Scientist: The binder covers a surface of Helicobacter ribosomal RNA large subunit methyltransferase H where helices and loops form a hydrophobic patch with a polar rim.

The target sequence is: MIINLYSIGKNDLFADFYSKIIQQCRAFGTTLKLLDIFTPQIAKAQQQSYQQAQKSYTQAFAKFLSPHSYALHPDGKTLDSLQFAQILQDQSEVSFFIGGAYGFEKDFLEQTRSVSLSPLTLSHQIAKVVLCEQIYRGLSINAAHPYHK

The starting minibinder, 74 residues long, is: MSAYESLIRYAKENPEEIRREYEVLRALQGEDGSFLGALLKAFVQGEENPEAFERGIRRLPPEDREGARRAFRS

Predicted complex (target, then binder):
Amino acid sequence: MIINLYSIGKNDLFADFYSKIIQQCRAFGTTLKLLDIFTPQIAKAQQQSYQQAQKSYTQAFAKFLSPHSYALHPDGKTLDSLQFAQILQDQSEVSFFIGGAYGFEKDFLEQTRSVSLSPLTLSHQIAKVVLCEQIYRGLSINAAHPYHK
Amino acid sequence: MSAYESLIRYAKENPEEIRREYEVLRALQGEDGSFLGALLKAFVQGEENPEAFERGIRRLPPEDREGARRAFRS
Repeated sequence: MIINLYSIGKNDLFADFYSKIIQQCRAFGTTLKLLDIFTPQIAKAQQQSYQQAQKSYTQAFAKFLSPHSYALHPDGKTLDSLQFAQILQDQSEVSFFIGGAYGFEKDFLEQTRSVSLSPLTLSHQIAKVVLCEQIYRGLSINAAHPYHK
Repeated sequence: MSAYESLIRYAKENPEEIRREYEVLRALQGEDGSFLGALLKAFVQGEENPEAFERGIRRLPPEDREGARRAFRS
């Protein structure tokens, strides 16, 4: 399957980890694609207001929306590892979205399913790491891989 | 290789953030859920705790373990 992870930002502090997770996902016949988006328009909008920032994220993500789009949001449905694995079942392509520092616009959330990895707000850098690990764990659960037991 | 080196270095340099993130991850996954959870637990129980870190190392693929040990010791 194809799994897309779109995130607002340009910091890739954990490139070695992401490269490893991408390699491990291929063992399950899955292509994990990571795309960080940070444009001058986003940078400018973040300096103007939280509403302009949120709108800039919607504009940057609009062309990537699909029927199986999930927004990572603290107020979204909190999923355990088994429930997260179900998202990855019987799908050819799934997309995840991590907003910028100011979160998502309501209109964007209405076009996605909101999920939460925690009721607490994660730092943006750690949220991406946790999401990648949960994706790998979900693939492992679906394949009954020993790593997850 | 150094697949987990950046995470380990980040944890060593940011103990307060790592403590906060561990509590979040533990609530979500439990203590035995993943390498990330085990790594964060090792730093929360004591910065650079070799015994707790080594327990986390065993959750990694064998080829990644020595690189992680080098990063932890550095």

How do they meet?

Colleague: All the structures and binding outcomes here are computed, and none is measured. The binder's first helix lies against target Phe14 and Phe17, its second runs along the target loop from Leu117 to Ser123, and its third touches target Val129 and Glu133. Every change is in the binder, and each mutant is built on and compared with the current lead, initially the starting design.

Scientist: What do Glu21→Asp and Leu40→Phe do?

Colleague: Predicted binding is stronger, and this becomes the current lead. Asp21 gives up a hydrogen bond to the target's Ser123 backbone, but keeps contact with Ile126 and adds Leu122. Phe40 reaches target Ile126, whereas leucine had no stable contact. Extra hydrophobic burial may help, though neither change is tested alone.

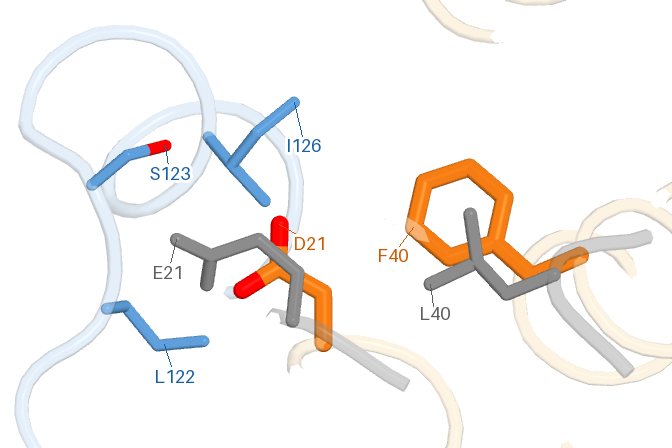
Glu21→Asp and Leu40→Phe near target Leu122, Ser123 and Ile126, with old side chains gray, new ones orange and target residues blue. Dashes in these pictures mark polar contacts in a single prediction; only those that persist from model to model count as bonds in the text.

Scientist: And Leu7→Ala with Asp64→Asn?

Colleague: That mutant ranks far lower, with no reliable binding arrangement. Leu7 nestles against target Phe14, Phe17 and Val129, while Asp64 forms a salt bridge with target Lys20. Alanine probably leaves a cavity, and asparagine removes the charge.

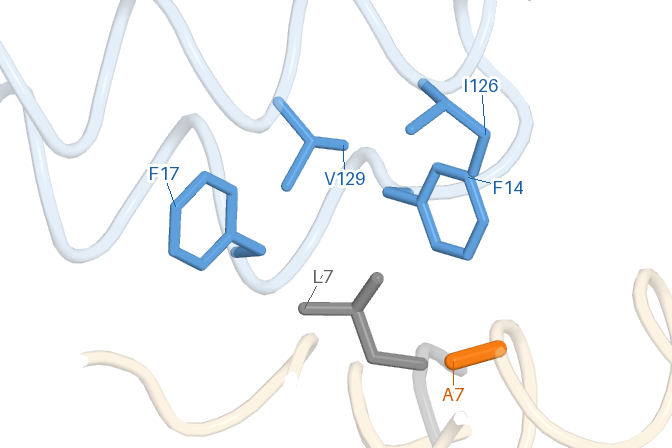
Leu7→Ala among target Phe14, Phe17, Ile126 and Val129.

Scientist: What about Leu7→Phe and Tyr10→Phe?

Colleague: The calculation strongly disfavors them and cannot place the binder with confidence. A ring may crowd Leu7's niche, while Tyr10, which rests on target Leu13, Phe14, Gln125 and Ile126, loses its hydroxyl.

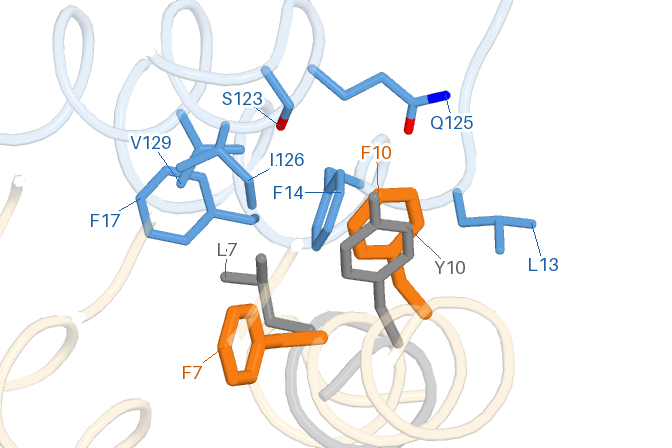
Leu7→Phe and Tyr10→Phe near target Leu13, Phe14, Phe17 and Ile126.

Scientist: How do Ala3→Glu and Glu17→Arg fare?

Colleague: Predicted binding is much weaker, and the complex is uncertain. Ala3 makes a backbone hydrogen bond with target Phe17, and binder Glu17 bonds to target Ser123. Arginine's side chain cannot accept hydrogen bonds as glutamate's does, which may contribute.

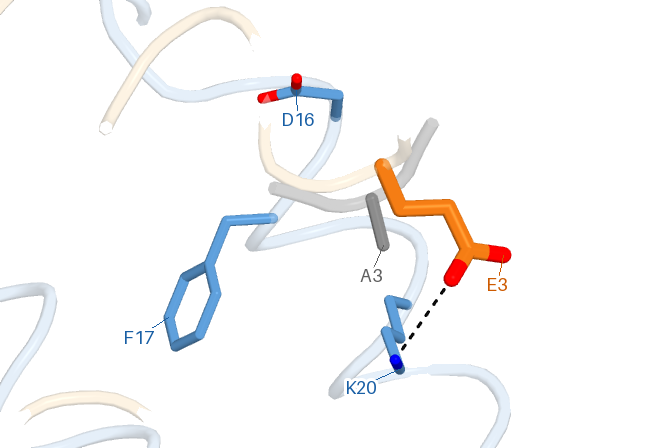
Ala3→Glu beside target Asp16, Phe17 and Lys20.

Scientist: And Ala3→Ile with Gln29→Phe?

Colleague: They rank far lower, without a trustworthy structure. Gln29 hydrogen-bonds to target Gln134 and leans on Arg137, and a phenyl ring cannot replace that bond. Branched isoleucine might also disturb the backbone pairing at binder position 3.

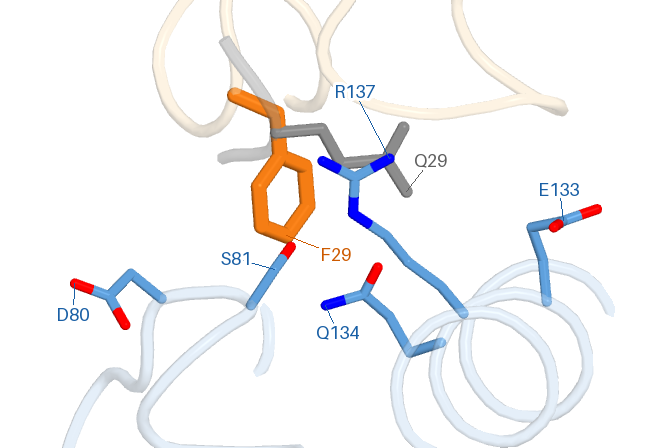
Gln29→Phe, laid onto the earlier design's pose, near target Ser81, Gln134 and Arg137.

Scientist: What happens with Ala3→Asn and Asp21→Ala?

Colleague: The calculation favors them, and both carry forward. Asn3 keeps alanine's contacts with target Phe17 and Lys20, while Ala21 only grazes target Leu122 and Ile126. Binder Glu17 and Arg20 gain hydrogen bonds to the target backbone at Ser123 and Thr121, respectively, although some packing is lost elsewhere. Perhaps the smaller residue 21 lets the helix settle against that loop.

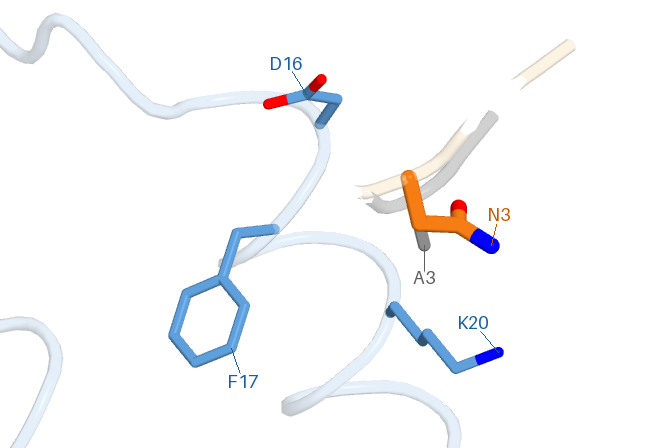
Ala3→Asn beside target Asp16, Phe17 and Lys20.

Scientist: How about Leu36→Asn and Asp64→Glu?

Colleague: Together they are predicted to be strongly deleterious. Glu64 preserves the salt bridge to target Lys20. Asn36 gains a hydrogen bond to target Glu133 but loses Val129, and binder Gly33 loses its bond to target Arg137. A polar amide seems a poor substitute for leucine here.

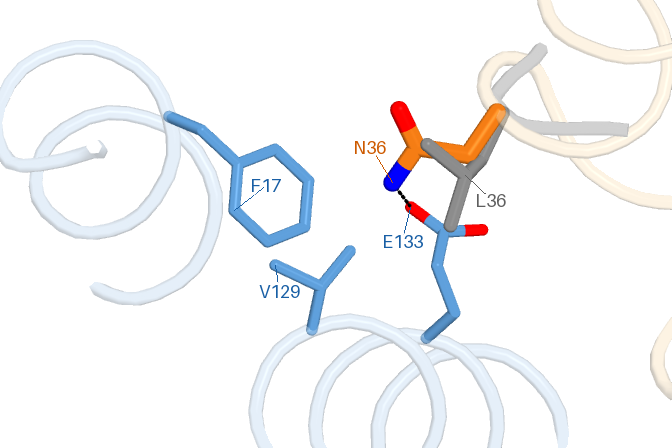
Leu36→Asn among target Phe17, Val129 and Glu133.

Scientist: And Tyr10→Ser with Gln29→Ile?

Colleague: This mutant ranks much lower, and its placement is unresolved. Serine is probably too small to cover target Leu13, Phe14 and Ile126 as tyrosine does, and isoleucine lacks the amide that bonds to target Gln134.

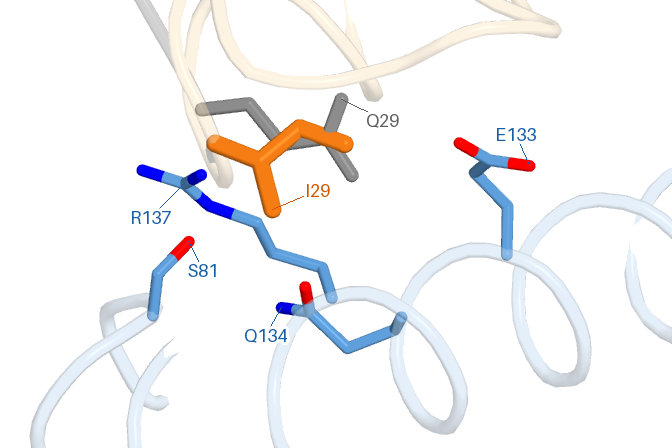
Gln29→Ile near target Ser81, Glu133, Gln134 and Arg137.

Scientist: What do Tyr4→Met and Ala21→Ile give?

Colleague: Far weaker predicted binding, with no dependable model of the complex. Methionine removes the ring that lies against target Phe17, and isoleucine may be too bulky beside target Leu122 and Ile126. Either could be responsible.

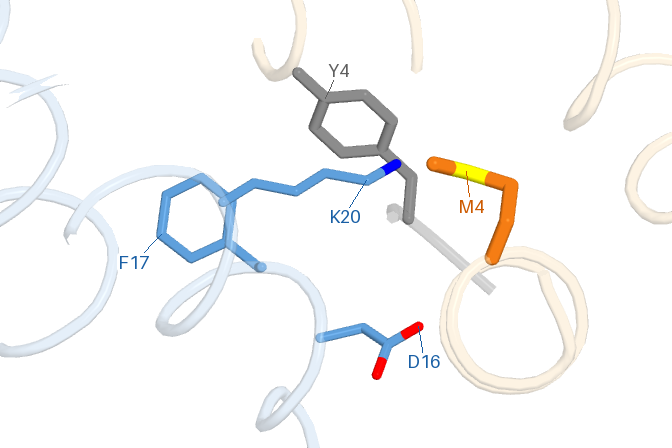
Tyr4→Met beside target Asp16, Phe17 and Lys20.

Scientist: What about Glu17→Leu and Val24→Arg?

Colleague: They are heavily disfavored by the calculation, which finds no convincing fit. Leucine cannot reproduce Glu17's hydrogen bonds to target Ser123. Val24 sits among target Leu117, Ser118, Leu120 and Leu122, a largely greasy site that probably resists a long, charged side chain.

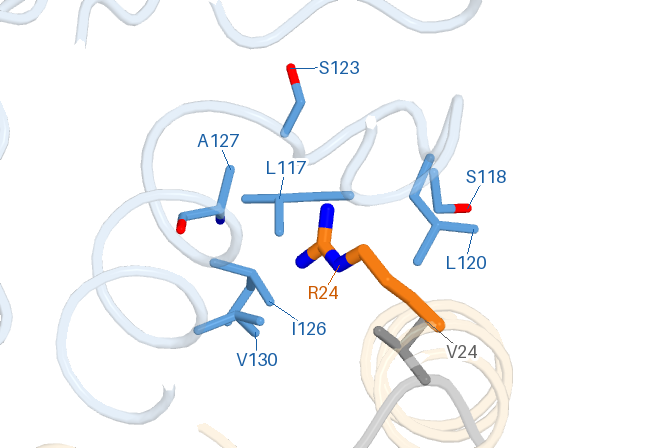
Val24→Arg near target Leu117, Ser118, Leu120 and Val130.

Scientist: And Arg20→Lys with Leu28→Tyr?

Colleague: That ranks lower. Lys20 loses arginine's hydrogen bond to the target's Thr121 backbone. Tyr28 retains leucine's contacts, adds target Asp80 and Phe84, and bonds to the backbone of target Leu79. A broader footprint evidently doesn't guarantee a higher rank.

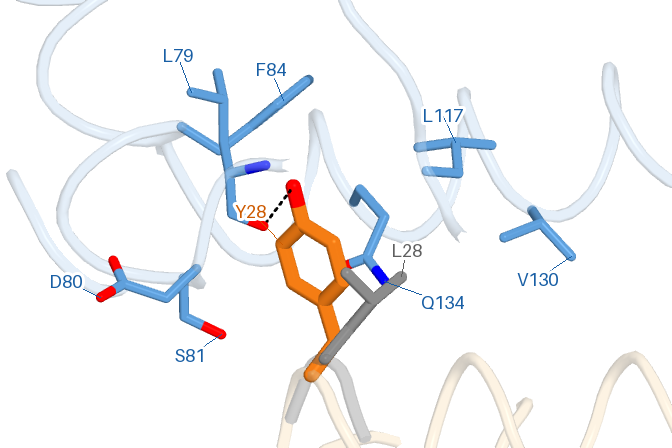
Leu28→Tyr among target Leu79, Ser81, Phe84, Leu117 and Gln134.

Scientist: How do Ser6→Pro and Ala21→Ser compare?

Colleague: Predicted binding is far weaker. Ser6 bonds to target Asp16 through both backbone and side chain, whereas proline has neither an amide hydrogen nor a hydroxyl. Binder Glu5 also loses its bond to Asp16, and binder Leu7 loses target Phe17. Ser21 stays as peripheral as alanine, so proline is the likelier cause.

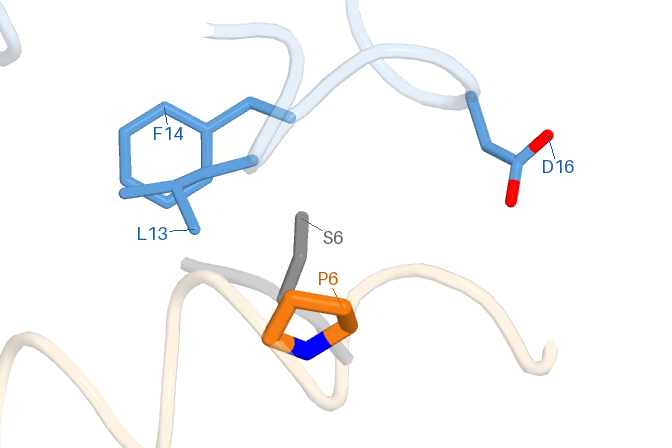
Ser6→Pro beside target Leu13, Phe14 and Asp16.

Scientist: And Glu17→Val with Leu25→His?

Colleague: The pair is predicted to be highly deleterious, leaving the binding geometry uncertain. Valine's side chain cannot bond to target Ser123. Leu25 only brushes target Val130 and Glu133, so its contacts say little about histidine's effect.

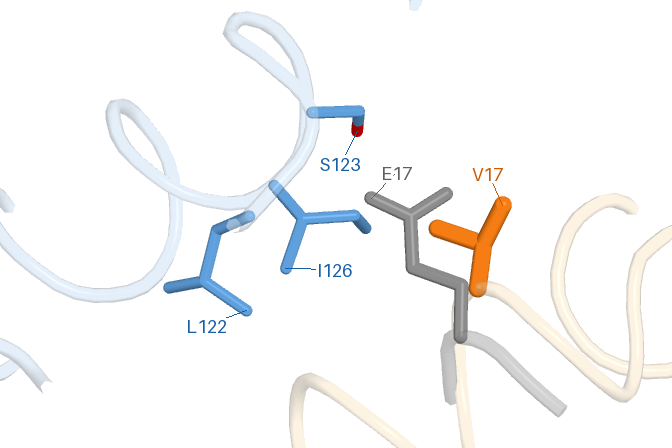
Glu17→Val near target Leu122, Ser123 and Ile126.

Scientist: What happens with Gln29→Arg and Leu36→Tyr?

Colleague: They rank far lower, and no reliable complex emerges. Arg29 would bring positive charge next to target Arg137, while tyrosine may overfill leucine's place against target Phe17, Val129 and Glu133.

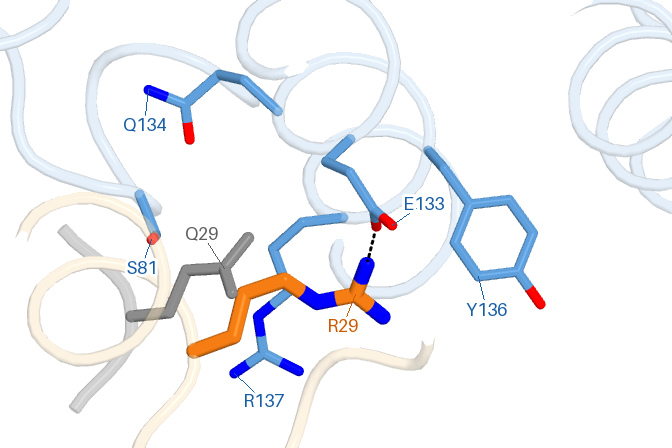
Gln29→Arg near target Glu133, Gln134, Tyr136 and Arg137.

Scientist: How about Glu23→Asp and Leu28→Asp?

Colleague: Predicted binding is weaker. Asp28 hydrogen-bonds to target Ser81 and Gln134 but gives up Leu117. Asp23 loses a marginal contact with target Leu120, and binder Val24 also parts from that leucine. The new bonds may not repay the lost packing and the cost of stripping water from a carboxylate.

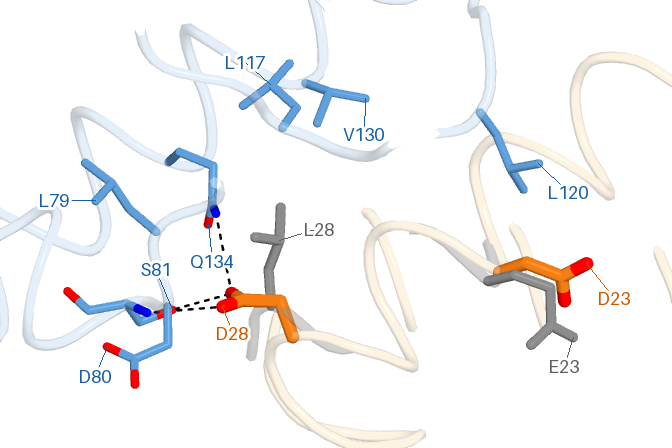
Glu23→Asp and Leu28→Asp near target Ser81, Leu117, Leu120 and Gln134.

Scientist: And Asn3→Lys with Asp64→Glu?

Colleague: This mutant ranks higher and becomes the current lead. Lys3 keeps the backbone bond to target Phe17, stretches along target Phe17, Lys20 and Ile21, and hydrogen-bonds to target Gln24. Its long hydrocarbon stem and polar tip appear to suit that surface. Glu64 has no lasting target contact here, so the gain comes despite a lost salt bridge.

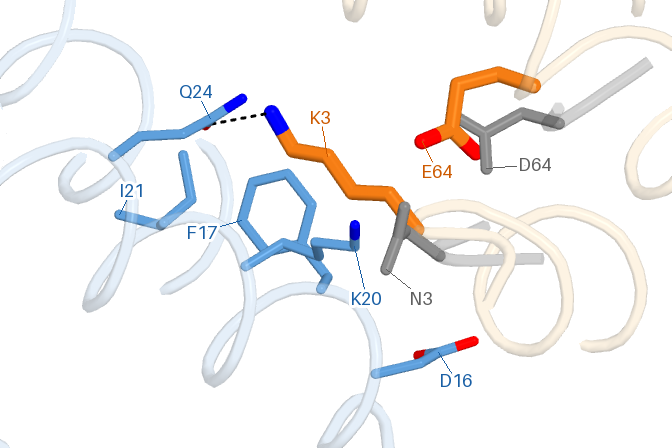
Asn3→Lys and Asp64→Glu near target Phe17, Lys20, Ile21 and Gln24.

Scientist: What do Glu23→Phe and Gln29→Ser do?

Colleague: The calculation strongly disfavors them. Phe23 skims target Leu120, as glutamate does. Ser29 still bonds to target Gln134 and touches Arg137, and it adds a bond to target Ser81. These contacts don't explain the drop.

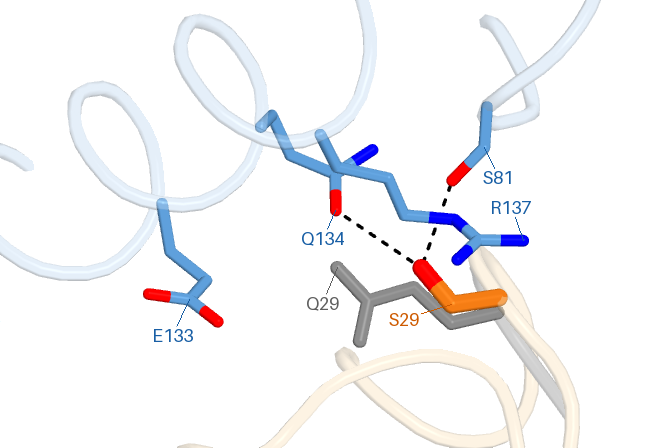
Gln29→Ser near target Ser81, Glu133, Gln134 and Arg137.

Scientist: Which design ranks highest overall?

Colleague: The one that differs from the start by Ala3→Lys, Glu21→Ala, Leu40→Phe and Asp64→Glu. Its predicted binding is far stronger than the starting design's, and its interface is modelled with confidence.

Its sequence is: MSKYESLIRYAKENPEEIRRAYEVLRALQGEDGSFLGALFKAFVQGEENPEAFERGIRRLPPEEREGARRAFRS

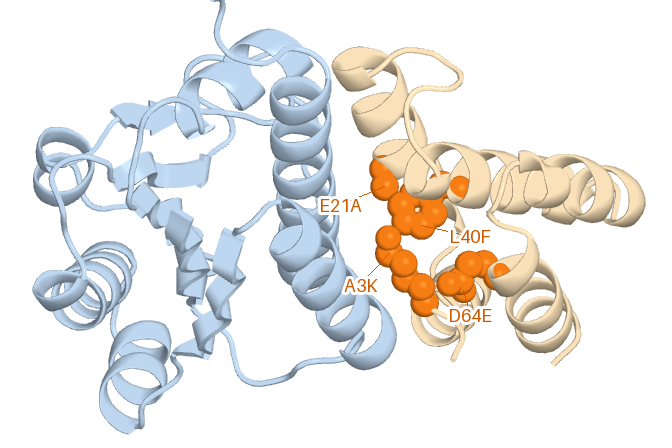
The final complex, with the target pale blue, the binder pale orange and side chains that differ from the start as orange spheres.

Scientist: So what does this target want from a binder?

Colleague: The changes come in pairs, so individual preferences are inferences. The predictions favor leucines at binder positions 7 and 36 against target Phe17 and Val129, flanked by binder Tyr4 and Tyr10. They also favor nonpolar Val24 and Leu28 against target Leu117, with a small residue at binder position 21.

Around that core, they favor hydrogen bonds from binder Ser6 to target Asp16, Glu17 to target Ser123, Arg20 to target Thr121 and Gln29 to target Gln134, with a long Lys3 reaching target Gln24. The salt bridge from binder position 64 appears dispensable, and binder Phe40 is not among the final contacts.

The calculation disfavors mutants that resize the core leucines, put polar or charged groups in the hydrophobic sites, place proline at binder position 6, or replace binder Glu17 or Gln29.